Substitutions in a nanobody against a GCN5-related N-acetyltransferase

The target was a GCN5-related N-acetyltransferase from Bacillota: MKNSRYPTRQTAEAGVQEDCLYVAEWKGKIIGSIILRHKPETAYLPVKWTMDLDYEKVRVIYTFAVHPDYSGQGIGRQLLEFAIGIGRQTKMKALRLDADNLPAIRLYEKCGFQYIETVDLGLGEYNLPWFTLYEKIL

The starting nanobody, numbered sequentially along its chain: QVQLQESGGGLVQAGGSLRLSCKASGITSRINLMTWYRQAPGKERELVALIFKDGKPDTVDSVKGRFTISRDNVQNTVYLEMNNLKPEDTAVYYCNAKVPRSPAQYWGQGTQVTVSS

All structures and binding outcomes described here were computed rather than measured.

1. The first design combined N32->D, K56->R and S102->N. Binder N32 had hydrogen-bonded to target Y115 and rested against T118, binder K56 had leaned on target P129, and binder S102 had made no lasting contact. Under these substitutions, the predicted interface became stronger, and this became the working design. D32 kept the old contacts and added a hydrogen bond to the target's T118 backbone, R56 bonded to the backbone of target D100 and W130, and N102 stayed free. Binder D58 also gained a bond to the target's L102 backbone. The new hydrogen bonds probably helped, though no single substitution could be credited.

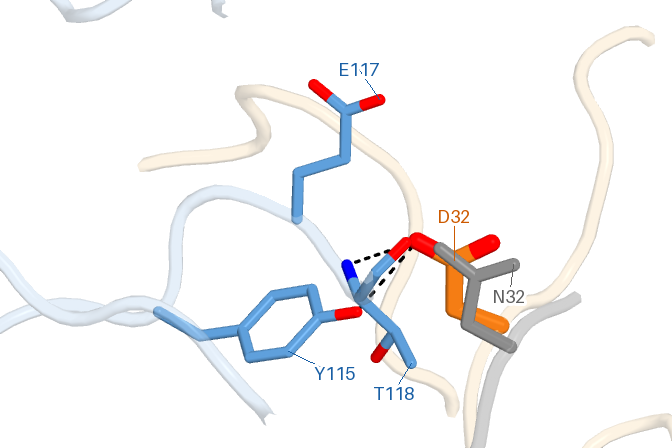
N32->D beside target Y115, E117 and T118, with the old side chain gray, the new one orange and target residues blue. Each close-up shows one of several predicted models, with close polar atoms joined by dashes; some don't hold up in repeat predictions, and the text doesn't count them.

2. P103->S changed a CDR3 proline that had only grazed target Q114. The variant was predicted to lose affinity and was set aside. Serine found no steady partner, binder L47 left target I105, and binder R101 came near the like charge of target K48. Proline's rigid ring may have helped position the loop.

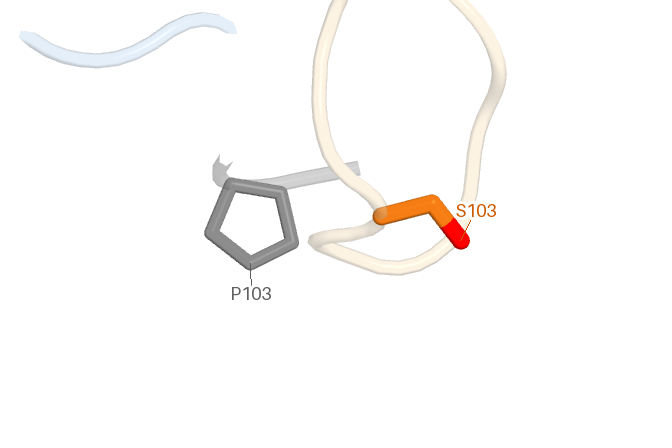
P103->S, with the old binder laid onto the new pose and no target residue near enough to draw.

3. F52->L replaced a CDR2 ring that had lain against target T118, W130 and T132. Given this substitution, the binder was expected to bind worse, so the working design stood. Of those partners, leucine reached only W130, and binder K53 and D54 respectively lost their packing and hydrogen bond with that tryptophan. With these neighbors and in this pose, the smaller side chain probably covered the surface less well.

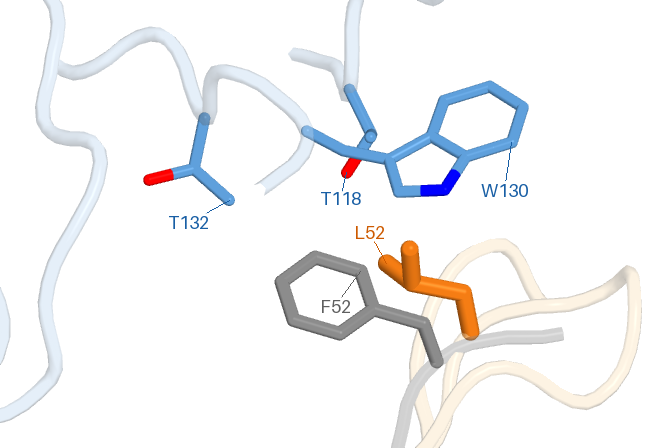
F52->L with target T118, W130 and T132.

4. D32->T altered the CDR1 aspartate that had bonded to target Y115 and the T118 backbone. Where this substitution was made, predicted affinity fell sharply, and D32 was kept. Threonine still hydrogen-bonded to both residues, but no longer to the T118 backbone, and binder L47 parted from target I105 and R106. The geometry or charge of the carboxylate seemed to matter more than polarity alone.

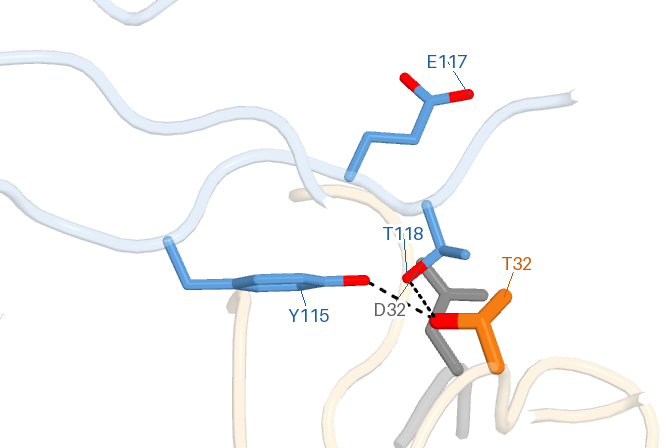
D32->T with target Y115, E117 and T118.

5. This design joined F52->L, P57->T and P103->S. Binder F52 had covered target T118, W130 and T132, while binder P57 in CDR2 had no regular partner and P103 had brushed target Q114. With all three made, the binder was predicted to bind far worse, and the design was dropped. S103 hydrogen-bonded to target Q114 and the Y115 backbone, but L52 scarcely reached the target and T57 stayed clear. Binder D54 and R56 lost their bonds to target W130 and D100, respectively. A loosened CDR2 plausibly outweighed the new CDR3 contacts.

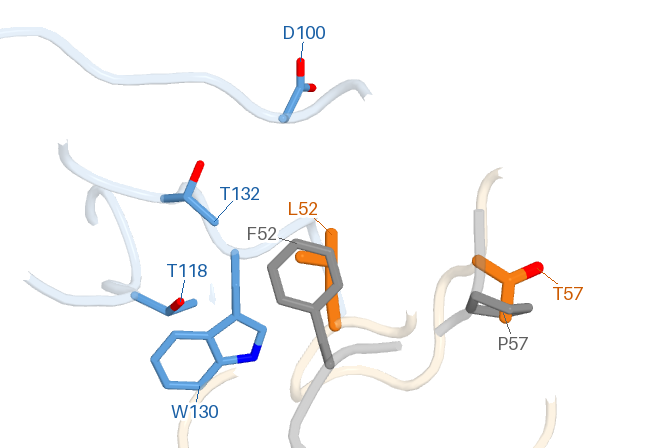
F52->L and P57->T with target D100, T118, W130 and T132.

6. D58->N neutralized a CDR2 residue that had touched target L102 and bonded to its backbone. The computed outcome was a greatly destabilized complex, so D58 stayed. Asparagine kept the packing without the hydrogen bond, and binder R56 lost its bond to the target's D100 backbone. A carboxylate generally accepts a backbone hydrogen bond more strongly than an amide does, which may explain the cost of so similar a shape.

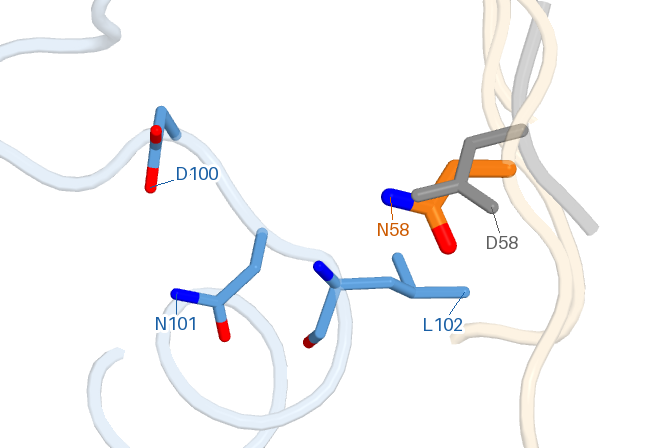
D58->N with target D100, N101 and L102.

7. R30->S was combined with F52->L and P103->S. Binder R30 in CDR1 had formed a salt bridge with target E117, F52 had covered the patch around target W130, and P103 had skimmed target Q114. Under these substitutions, the modelled interface became much weaker, and the working design was unchanged. S30 lost the bridge and L52 made only glancing contact, although S103 bonded to target Q114. Lost charge pairing and lost packing could both have contributed.

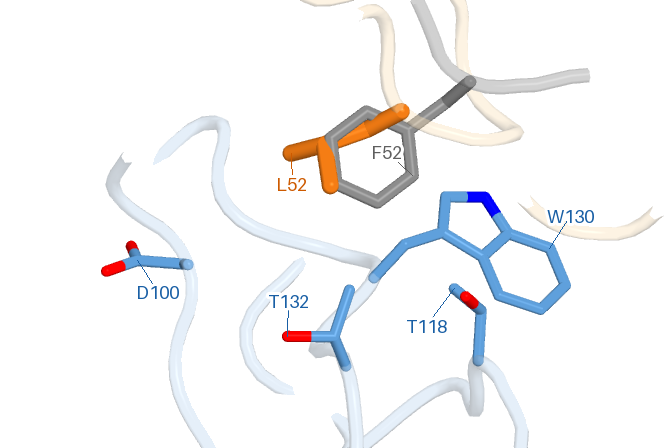
F52->L with target D100, T118, W130 and T132.

8. L50->A, F52->L and D54->S shortened three CDR2 side chains. L50 had rested on target L102, F52 on target T118, W130 and T132, and D54 had touched and hydrogen-bonded to target W130. The variant was predicted to gain affinity and became the working design. The binder shifted on the target: A50 met target W130, L52 lay against target T118, D120 and W130, and S54 grazed target D120. In the framework, a salt bridge from E44 to target K110 appeared as the one from E46 to target R106 vanished. Since F52->L alone had been unfavorable, its smaller neighbors probably allowed a placement that suited leucine.

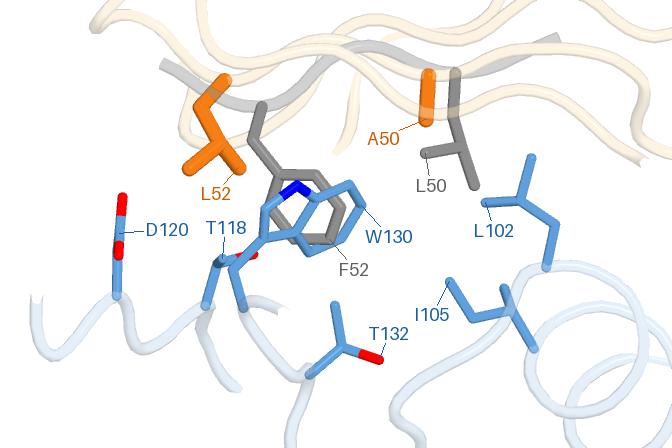
F52->L and L50->A with target L102, I105, T118, D120, W130 and T132.

9. P57->T replaced a CDR2 proline that now lightly touched target W130. Given threonine, the binder was expected to bind better, and the substitution was carried forward. T57 itself made no lasting contact, but binder S54 gained a hydrogen bond to target D120, while binder L33 and A50 withdrew from target W130. The benefit was probably indirect, with a freer backbone letting the loop settle into the shifted pose.

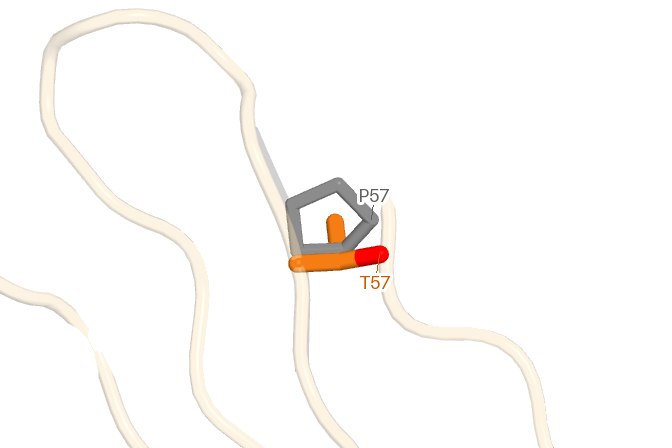
P57->T, with no target residue near enough to draw.

10. N102->H changed a CDR3 residue at the fringe of target Q114 and Y115. Where it was made, predicted affinity was about preserved, and the working design kept N102. Histidine touched the same residues just as lightly, and a new hydrogen bond from binder Q105 to target E109 brought no evident gain. Position 102 seemed to contribute little directly.

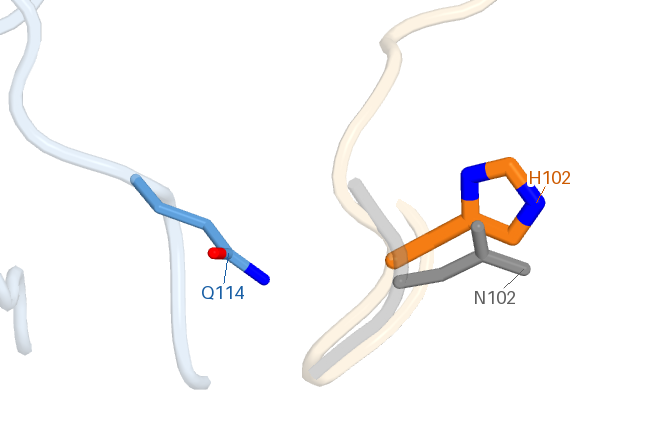
N102->H with target Q114.

11. R56->P replaced the CDR2 arginine that now formed a salt bridge with target D120, lay along G124 and W130, and bonded to the L128 backbone. With proline there, the binder was predicted to bind far worse, so R56 remained. Only the contact with target W130 survived, and binder L52 and S54 also lost hold of target D120. Proline could not supply arginine's charge or hydrogen bonds, and it may have distorted the loop too.

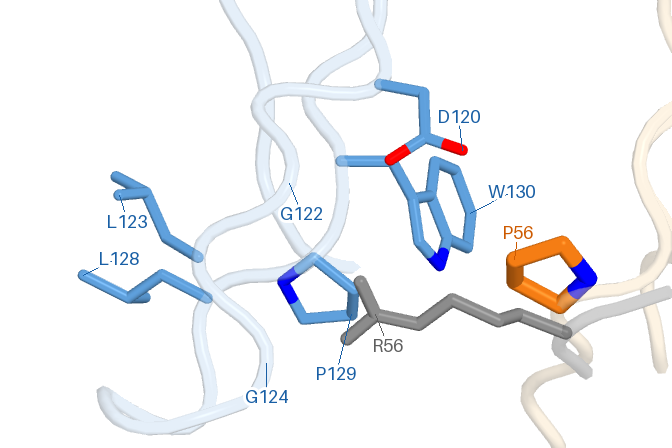
R56->P with target D120, G122, L123, G124, L128, P129 and W130.

12. L52->F restored the original ring where leucine had nestled against target T118, D120 and W130. The modelled outcome was a less stable complex, and leucine was retained. Phenylalanine met only target T118, and the salt bridge from binder R56 to target D120 broke. The ring favored in the earlier pose apparently fitted the remodelled loop poorly, a reason to retest a position once its neighbors have changed.

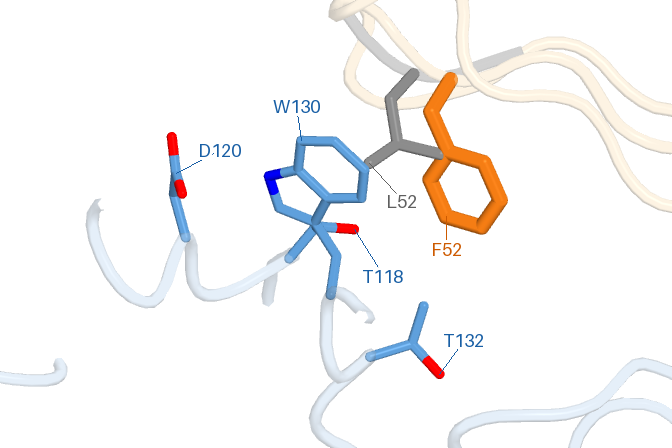
L52->F with target T118, D120, W130 and T132.

13. R56->F put an aromatic ring in place of the arginine that had engaged target D120, G124, L128 and W130. Under this substitution, the predicted interface became weaker, and the working design stood. Phenylalanine lay against target W130 but made none of the other contacts. It cost less than proline, perhaps because the neighboring contacts held, yet bulk alone did not appear to replace arginine's polar interactions.

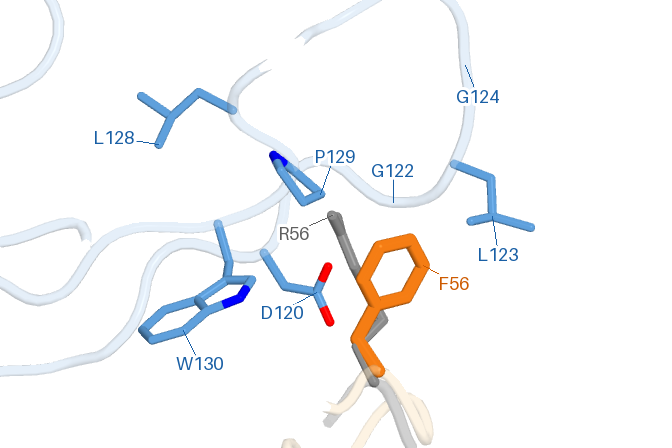
R56->F with target D120, G122, L123, G124, L128, P129 and W130.

14. L52->I moved the branch point of the side chain that had touched target T118, D120 and W130. The variant was predicted to keep roughly the affinity of the working design, which retained leucine. Isoleucine reached the same residues, and binder L33 regained contact with target W130. The site seemed to accept either aliphatic shape at this size.

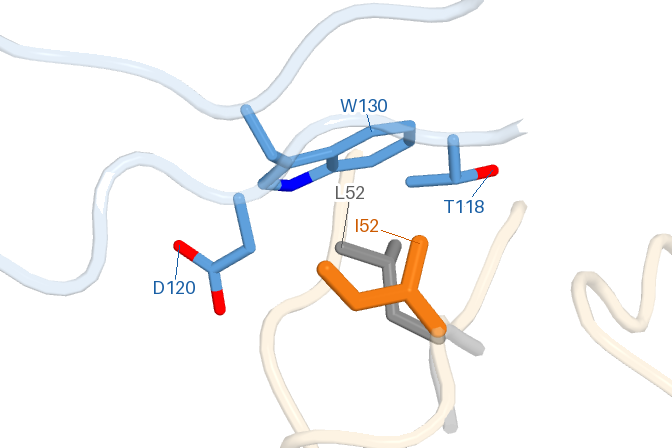
L52->I with target T118, D120 and W130.

15. L33->P, R56->K and R101->Y came together. Binder L33 in CDR1 had skimmed target Y115, T118 and T132, and R56 had paired with target D120. Binder R101 in CDR3 had formed a salt bridge with target E117 and hydrogen bonds with K48, Q114 and I116. Given these substitutions, the binder was expected to bind far worse, and none was kept. It could not be placed reliably, so its new contacts were unknown. Losing both arginines was a plausible cause, as was strain from proline in CDR1.

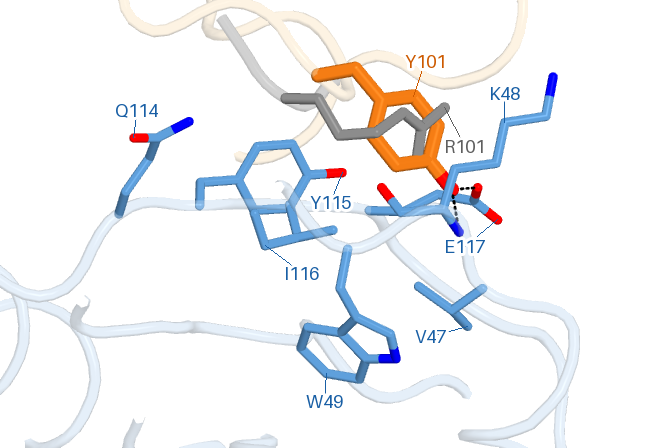
R101->Y with target V47, K48, W49, Q114, Y115, I116 and E117.

16. L33->K, L52->Q and P103->Q changed a residue in each CDR. L33 had lain lightly near target Y115, T118 and T132, L52 had pressed on target T118, D120 and W130, and P103 had grazed target Q114. Where these were made, computed affinity dropped steeply, and the design was discarded. No dependable pose emerged to explain the loss. Polar side chains at binder positions 33 and 52 may have been costly to bury.

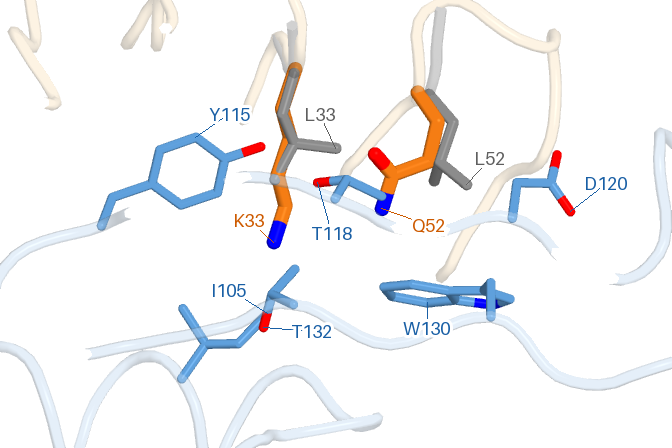
L52->Q and L33->K, laid onto the earlier design's pose, with target I105, Y115, T118, D120, W130 and T132.

17. This design carried L52->V, T59->E and K98->E. Binder L52 had sat against target T118, D120 and W130, T59 in CDR2 had just reached target L102, and K98 in CDR3 had bridged to target E109 while resting on Y115. With these made, the binder was predicted to bind much worse, and the working design was kept. The variant's placement was too uncertain to read contacts from. E98 might have repelled target E109, but its effect could not be separated from the others.

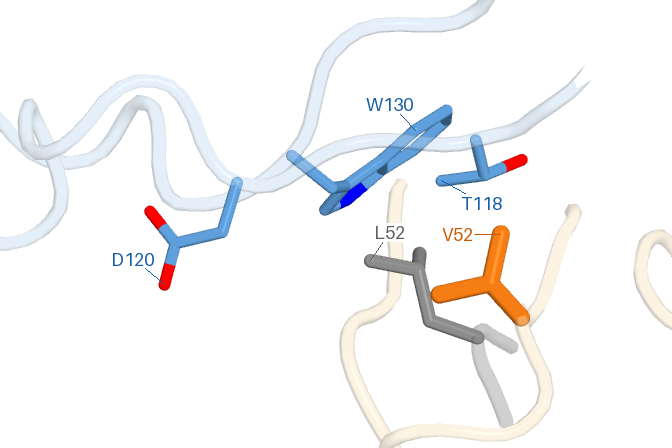
L52->V with target T118, D120 and W130.

18. D32->Y was combined with D58->S and P100->A. D32 had bonded to target Y115 and the T118 backbone, D58 now leaned on target W130, and P100 in CDR3 had brushed target Y115, I116 and E117. The predicted outcome was a strongly destabilized complex, and the design was not adopted. With no trustworthy pose, the cause stayed open, though the loss under D32->T suggested that removing this aspartate contributed.

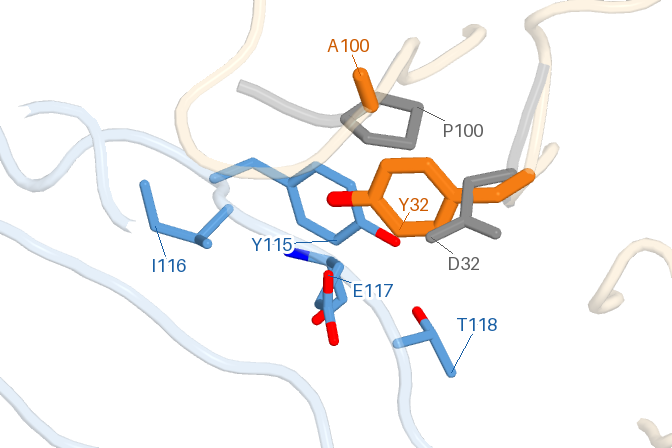
D32->Y and P100->A, laid onto the earlier design's pose, with target Y115, I116, E117 and T118.

The best overall was design 9, which carried N32->D, L50->A, F52->L, D54->S, K56->R, P57->T and S102->N. It was predicted to bind far better than the starting nanobody, and its interface was modelled with confidence.

Its sequence: QVQLQESGGGLVQAGGSLRLSCKASGITSRIDLMTWYRQAPGKERELVAAILKSGRTDTVDSVKGRFTISRDNVQNTVYLEMNNLKPEDTAVYYCNAKVPRNPAQYWGQGTQVTVSS

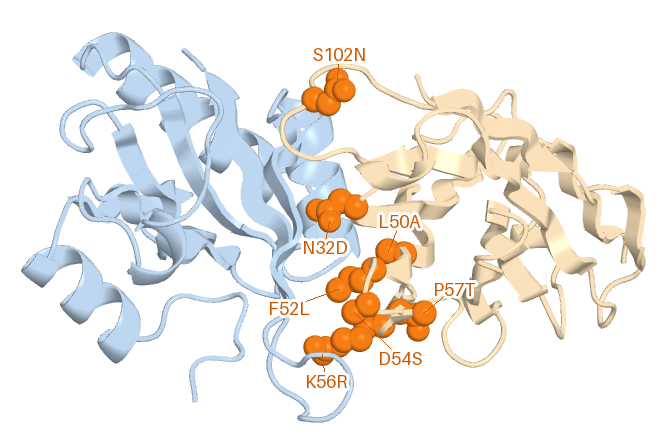
The whole final complex, with the target pale blue, the binder pale orange and side chains that differ from the start as orange spheres.

Against this target, the predictions favored polar anchors along the target's stretch from Q114 to D120. These were aspartate at binder position 32 for target Y115 and the T118 backbone, and arginine at binder position 56 for target D120, the L128 backbone and W130. Binder R101 held target K48, I116 and E117, although it was never tested alone. At binder position 52 they favored leucine or isoleucine, in a CDR2 that also had small residues at 50 and 54 and threonine at 57.

On the target's helix, the favored model paired binder K98 and Y37 with target E109, binder E44 with target K110, and the hydrophobic binder L47 with target L102 and I105. These roles rested on modelled contacts rather than on single substitutions.

The predictions argued against replacing binder D32 or R56, and against returning phenylalanine to position 52 once CDR2 had been remodelled. They also favored keeping D58 and P103, each tested alone only in the earlier pose. Polar residues at binder positions 33 and 52 and a reversed charge at 98 looked best avoided, though that evidence came only from combined substitutions.